Designing a minibinder against GILT-like protein C02D5.2

The starting design is an 87-residue minibinder that sets its first helix and its sheet against GILT-like protein C02D5.2, from Endopterygota.

Target sequence, possibly one domain of the protein: MSMKQRTGALSAFYILYLLHATTAFQVQSTPQPTVNQTLKIGVYYETLCPDSRAFIRNSLYDAMIINGWLKYTELVLVPYGKVSAWTDPATNITTLFCQHGHSECELNALHACIVEHNDVNDQIKLISCLLTGHSTSLDECAKDLMIDVSAAKECKSTRSTPDILKKYGEMTDALDISFVPSVTFDNKFNRWRQRYFIYNFPVIYCREYDNKFNITLPHC

Starting binder: MSLQEELFKNTAIILVKDKKTKKIVEVKLLKYPPGMKEKDILKMMKKEEKKVKKKLKGKVVSSEFNRFNTSFDGKSGVQFFITIYTK

Backbone model:
Amino acid sequence: MSMKQRTGALSAFYILYLLHATTAFQVQSTPQPTVNQTLKIGVYYETLCPDSRAFIRNSLYDAMIINGWLKYTELVLVPYGKVSAWTDPATNITTLFCQHGHSECELNALHACIVEHNDVNDQIKLISCLLTGHSTSLDECAKDLMIDVSAAKECKSTRSTPDILKKYGEMTDALDISFVPSVTFDNKFNRWRQRYFIYNFPVIYCREYDNKFNITLPHC
Amino acid sequence: MSLQEELFKNTAIILVKDKKTKKIVEVKLLKYPPGMKEKDILKMMKKEEKKVKKKLKGKVVSSEFNRFNTSFDGKSGVQFFITIYTK
Repeated sequence: MSMKQRTGALSAFYILYLLHATTAFQVQSTPQPTVNQTLKIGVYYETLCPDSRAFIRNSLYDAMIINGWLKYTELVLVPYGKVSAWTDPATNITTLFCQHGHSECELNALHACIVEHNDVNDQIKLISCLLTGHSTSLDECAKDLMIDVSAAKECKSTRSTPDILKKYGEMTDALDISFVPSVTFDNKFNRWRQRYFIYNFPVIYCREYDNKFNITLPHC
Repeated sequence: MSLQEELFKNTAIILVKDKKTKKIVEVKLLKYPPGMKEKDILKMMKKEEKKVKKKLKGKVVSSEFNRFNTSFDGKSGVQFFITIYTK
């Protein structure tokens, strides 16, 4: 008698396991992103809001700089927030009332000048540095980061705060954004999901990018 | 010193805002002499707040007081706000 018949039943189970395991390890090739495949992100904030400061310094900075997603992103920083503008009908002079007082208006305007006069990589680095403390100066941040801020300083010193902030107020009002921080994806504001977006930003970024381009970025 | 900074120096502010729209309905700027003590500034503001609330009658929903540390011309300063919300 030969030993030929001992392999059939055990082999069938092992083959089904291997076929399932092989299917589970099958890798689908996906296109790699190009620098022209960008997700537009608007970040709406005010400079003395603790939640705005925390979001930009941690979640946004980590996503853009540490994970290296800035090159896949069209990032737009909008320093304004819950500013109330009032134009005196007698004089036609506009006065701004910022949620955290006059100093917030001035800091918002400084950030706006940075946004206008620096590339986006320098914007996020400078702004994150400025948001670290109450009295961290632009000169100190510029020195530590080795970034030229002479154009931003000229902007802030030669233009009025209401003039500087007008554009950012119009951007904020156009989307009816009434709380900060708020994030938009491709100029769309989802008012109901902001807490979820803010507290899960890296995960949400990855999902939004994948939804738009069907691509999984590095570190996603 | 900016025009906004000059406007706010030694000035207490009373804002009247619509509660729903958040739009400013009225602004009262209360100039006070340099060196006036904060307790006297607050007393002045409370007196004016009472006048404004009386004019608004039953439309007042709430009000709040805010004291912000700030700077004017590079020197430490304080801003005082009362915001009255109306329906």

The binder's Phe8, Ile13, Leu15, Ile24, Val27 and Phe81 gather around target Phe97, and its Phe68 rests on target His100 and Gly101. Binder Gln4, Lys17, Thr70 and Gln79 hydrogen bond to target Thr94, Ser84, Ser103 and His102, respectively. All structures and binding outcomes here are computed predictions, not measurements. Each step swaps binder residues in the reference, the best design so far.

1. Does Ile24Met help or hurt predicted binding? It hurts, and the starting design remains the reference. Ile24, in a loop, nestles against target Ser84, Trp86 and Phe97. The methionine variant cannot be placed reliably, so its contacts are unknown, but a compact, branched side chain may fit these rings better than a long, flexible one.

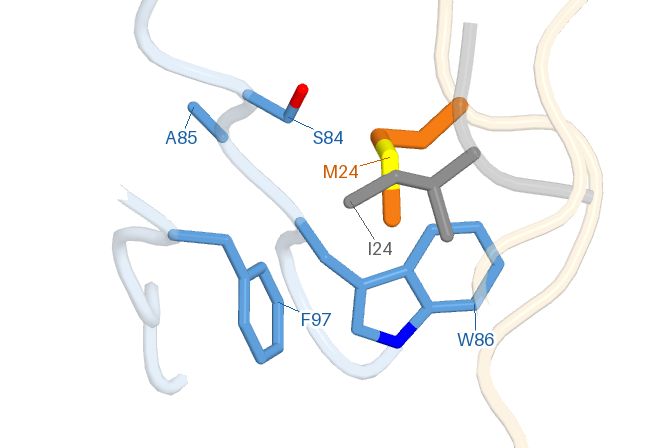
Ile24Met beside target Ser84, Ala85, Trp86 and Phe97, with the old side chain gray, the new one orange and target residues blue. Here and below, any dashes link polar atoms that lie close in one sampled model; a bond that most other predictions lack is treated as absent in the text.

2. Does Gln79Asp enhance predicted binding? Yes, and it becomes the reference. On the fourth strand, glutamine touches target His102 and hydrogen bonds to its backbone. Aspartate does the same, adds a bond to the histidine's side chain and contacts target Gly101. Its carboxylate probably suits this polar site. Nearby, binder Thr70 trades its bond to target Ser103 for simple contact.

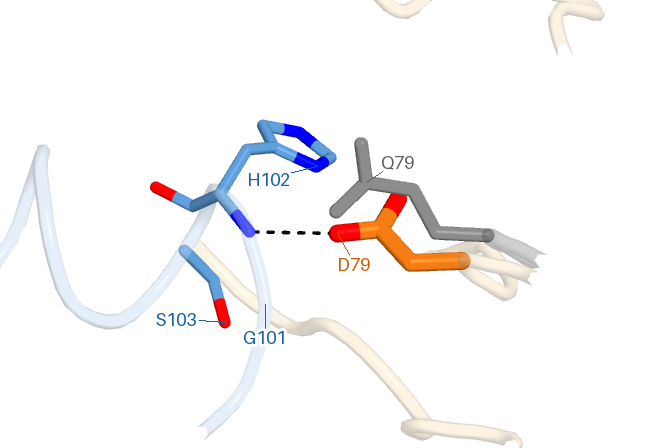
Gln79Asp with target Gly101, His102 and Ser103.

3. Would dropping Val25Leu + Phe68Asn + Asn69Asp mean missing a better binder? No, predicted binding declines, so the reference stands. Phe68, on the third strand, covers target Gln99, His100 and Gly101, whereas asparagine only brushes that loop. Leu25 grazes target Trp86, and position 69 stays out of steady contact. Losing the ring is a plausible cause, though the swaps are not separated.

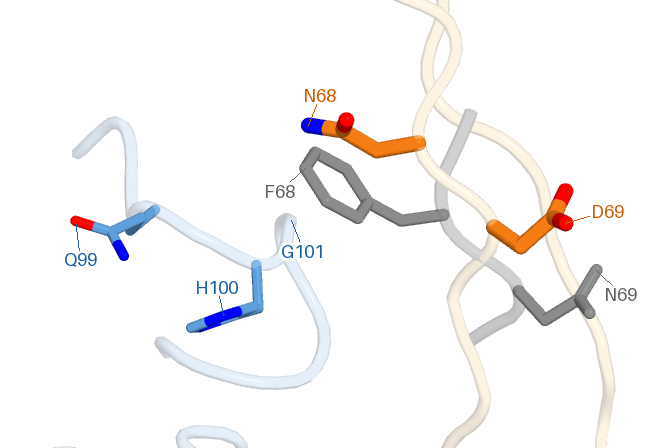
Phe68Asn and Asn69Asp near target Gln99, His100 and Gly101.

4. Leu7Lys + Lys17His + Phe72Pro: keep or toss? Toss, as predicted binding worsens sharply. In the reference, helical Leu7 leans on target Thr95, Lys17 bonds to target Ser84, and Phe72 lies against target Glu106 and Leu107. The variant has no trustworthy placement. Proline could disrupt the third strand, but any of these swaps might be responsible.

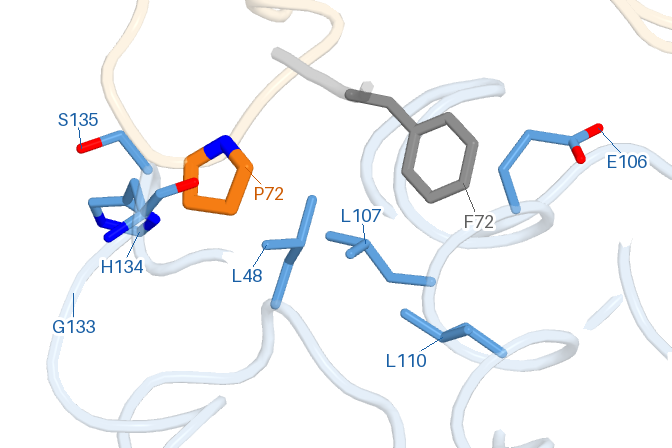
Phe72Pro, with the variant laid onto the earlier design's pose, near target Glu106, Leu107, Leu110 and His134.

5. Is Gln4Ile expected to help or hurt? It hurts greatly and is set aside. From the first helix, Gln4 hydrogen bonds to the backbone of target Leu96. Isoleucine's side chain cannot make such a bond, and the variant finds no convincing position on the target. This backbone edge seems to want a polar partner.

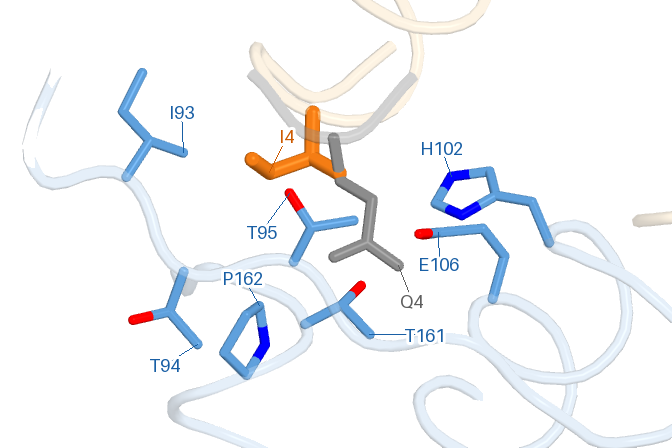
Gln4Ile among target Ile93, Thr94, Thr95, Thr161 and Pro162.

6. Does Thr70His + Ser71Asn + Asp79Glu enhance modelled binding? Yes, and all three enter the reference. His70 bonds to target Ser103, which threonine merely touched. Asn71 pairs backbone to backbone with target Ser135, which serine only skimmed. The longer Glu79 keeps the bond to target His102's backbone and gives up the one to its side chain, bonding to Ser103's backbone and side chain instead. Together these may outweigh contacts lost by binder Gln4 and Leu7, but no swap can be credited alone.

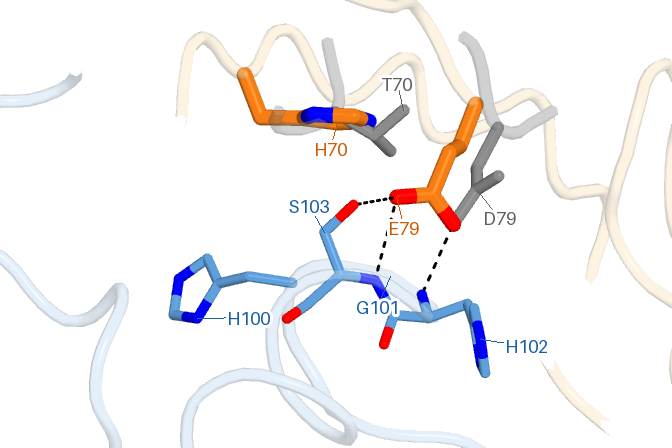
Asp79Glu and Thr70His with target His100, Gly101, His102 and Ser103.

7. Would passing over Phe68His + Asn71Thr cost us a better binder? No, binding is predicted to weaken, and the reference holds. His68 bonds to the backbone of target Gln99 and still touches His100, but leaves Gly101. Thr71 contacts target His134 and Ser135 without the backbone pairing. Binder Glu79 also lets go of target Ser103, so the new bond apparently does not repay the losses.

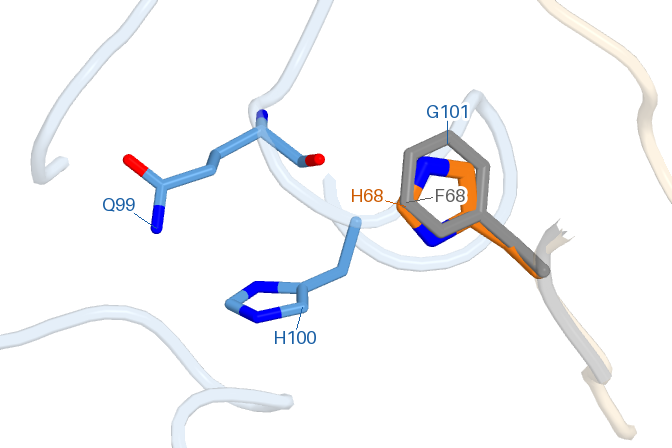
Phe68His beside target Gln99, His100 and Gly101.

8. Keep or toss Phe8Gln + Asn71Leu? Toss, since computed binding worsens. From the first helix, Phe8 spans target Thr95, Phe97 and His102, while glutamine retains only His102. Leu71, like threonine before it, touches target His134 and Ser135 but loses the backbone bond. Binder Leu3 and Leu7 pick up contacts in the area Phe8 covered, seemingly too little to compensate for the pair.

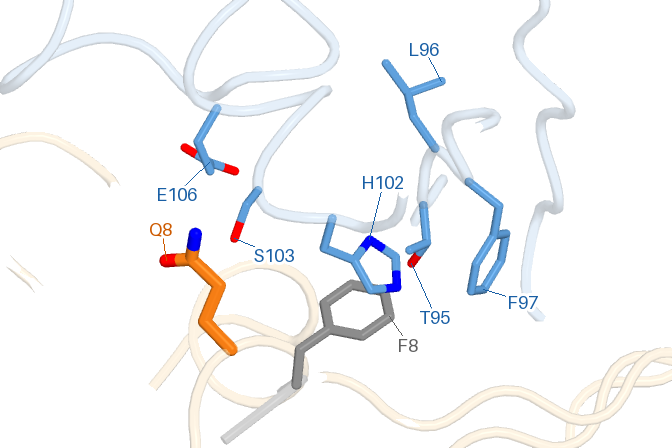
Phe8Gln with target Thr95, Leu96, Phe97 and His102.

9. Does Phe81Trp help or hurt in the prediction? It helps, giving a new reference. Both rings sit on the fourth strand and press against target Phe97 and Gly101. The partners are unchanged, so they alone do not explain the gain; tryptophan's broader face may simply cover them more fully.

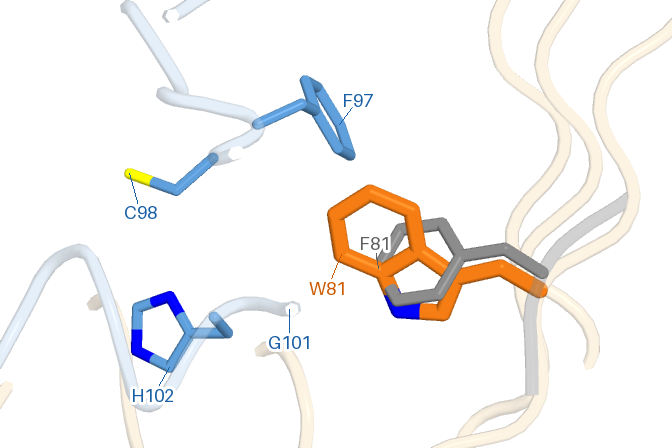
Phe81Trp with target Phe97, Cys98, Gly101 and His102.

10. Does Asn71Asp enhance predicted binding? No, it is about the same, so asparagine stays. Aspartate preserves the backbone bond to target Ser135 and adds contact with His134 and Ser135. The similar shapes of the two side chains may allow the same backbone pairing, with charge mattering little.

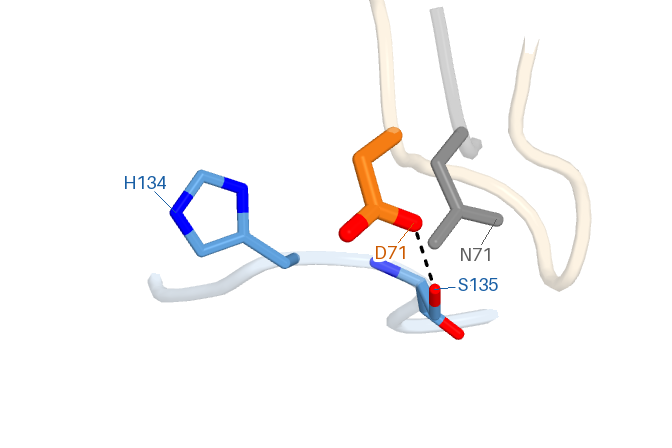
Asn71Asp beside target His134 and Ser135.

11. Would leaving out Phe68Thr mean overlooking a better binder? No, predicted binding falls steeply, and Phe68 stays. Threonine only grazes target Leu48 and His100, where the ring covered Gln99 through Gly101. Binder Trp81 also slips off target Phe97 and onto His100. This lone swap suggests that Phe68 both covers the loop and keeps its neighbors seated.

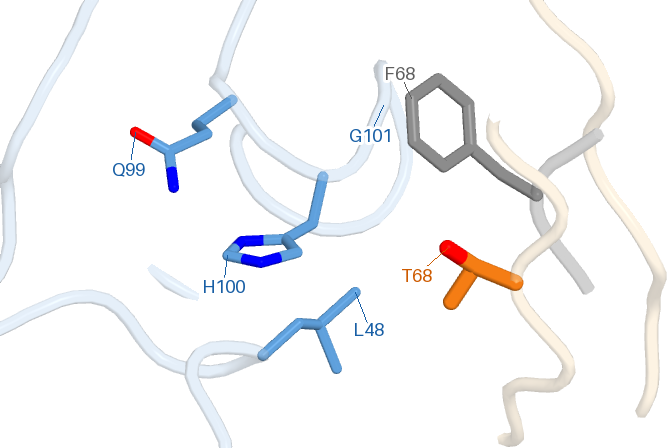
Phe68Thr with target Leu48, Gln99, His100 and Gly101.

12. Leu15Phe + Phe68Gln + Asp73Met: keep or toss? Toss, for modelled binding is far worse. Phe15, on the first strand, touches target Phe97 as leucine did, but Gln68 holds only His100 of the target loop. Met73 forfeits the loop aspartate's bond to the backbone of target Leu138 and scarcely reaches Leu110 and Ser137. Binder Trp81 again leaves target Phe97. The blame cannot be divided among the swaps.

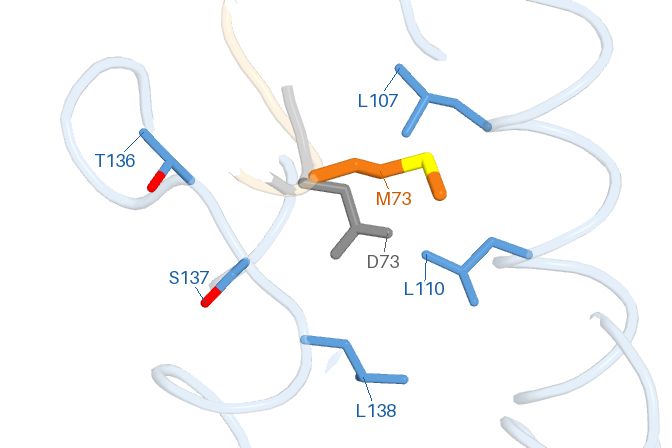
Asp73Met near target Leu107, Leu110, Thr136, Ser137 and Leu138.

13. Should Glu5Asp + Ile13His help or hurt? The prediction is that it helps, and both join the reference. In the first helix, Glu5 presses against target Glu106, another negative charge. The shorter Asp5 remains near that charge but no longer presses on it, and bonds to target His102. His13 touches target Phe97, as isoleucine did. Elsewhere, binder Gln4 regains the backbone of target Leu96, Asp73 loses Leu138, and Glu79 shifts its bonding from Ser103 toward His102. Asp5's new bond may contribute, but neither swap is tested alone.

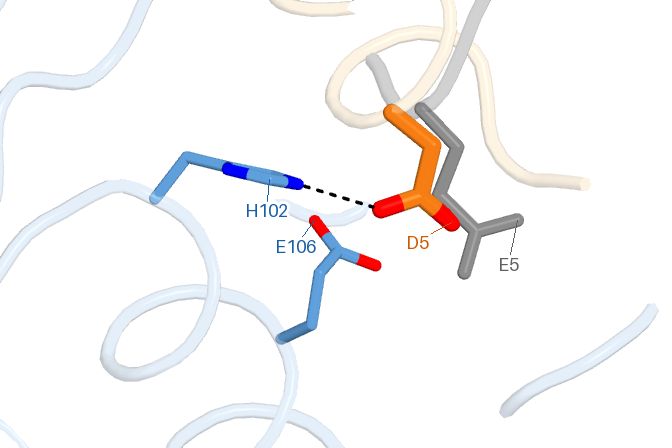
Glu5Asp with target His102 and Glu106.

14. Does Glu26Gln + Phe68Ala + Glu79Asp enhance computed binding? No, it greatly reduces it, and the reference is unchanged. Ala68 touches only target His100. Asp79 keeps the bond to target His102's backbone but loses the one to its side chain, and Gln26 gives up a faint contact with target Trp86. Aspartate at 79 improves on glutamine in step 2, so it is not simply unsuitable there.

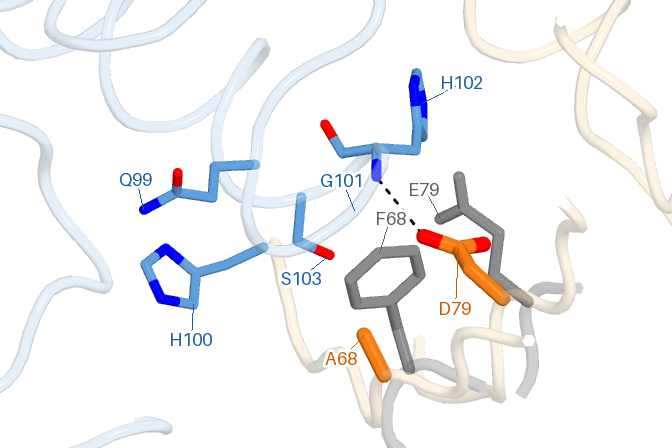
Glu79Asp and Phe68Ala along target Gln99, His100, Gly101, His102 and Ser103.

15. Would discarding Phe68Ala on its own mean missing a better binder? No, predicted binding declines, so the reference stays. Alanine's methyl group hardly reaches target His100 and Gly101, and binder Trp81 again loses target Phe97. The decline is smaller than in step 14, suggesting that one or both of the other swaps there add harm.

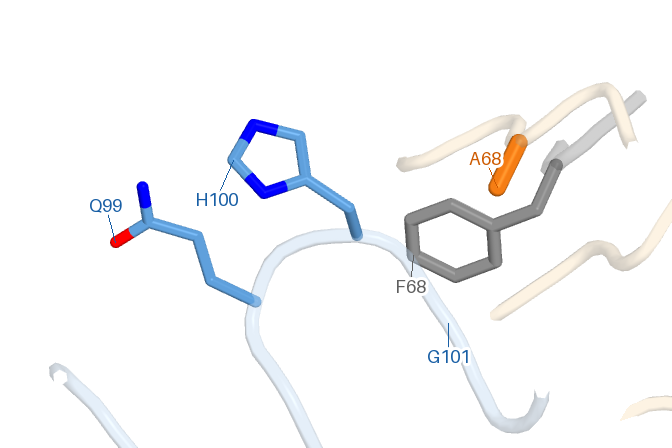
Phe68Ala beside target Gln99, His100 and Gly101.

The best design comes from step 13 and is predicted to bind far better than the start, with a confidently modelled interface. It carries Glu5Asp + Ile13His + Thr70His + Ser71Asn + Gln79Glu + Phe81Trp.

Final binder: MSLQDELFKNTAHILVKDKKTKKIVEVKLLKYPPGMKEKDILKMMKKEEKKVKKKLKGKVVSSEFNRFNHNFDGKSGVEFWITIYTK

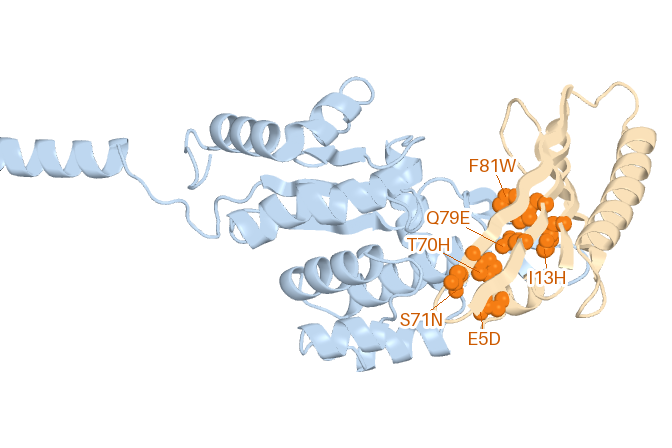
The whole final complex, with the target pale blue, the binder pale orange and side chains that differ from the start as orange spheres.

The predictions favor a binder that surrounds target Phe97 with rings and nonpolar side chains: Phe8, Leu15, Val27, branched Ile24 and broad Trp81, with histidine accommodated at 13. They favor phenylalanine at binder position 68, covering target Gln99 through Gly101, since every variant with a smaller or more polar residue there fares worse.

Around this core, the predictions favor hydrogen bonding. Binder Gln4 meets the backbone of target Thr94 and Leu96, while an acidic residue at 79 engages target His102, joined by Asp5 in the best design. Asparagine and aspartate serve about equally at binder position 71, although neither 70 nor 71 is among the final design's steady contacts.

The clearest swaps to avoid are isoleucine at 4, methionine at 24 and a small side chain at 68. Glutamine at 8, threonine or leucine at 71 and proline at 72 are also suspect, but their predicted losses come only in combination with other swaps.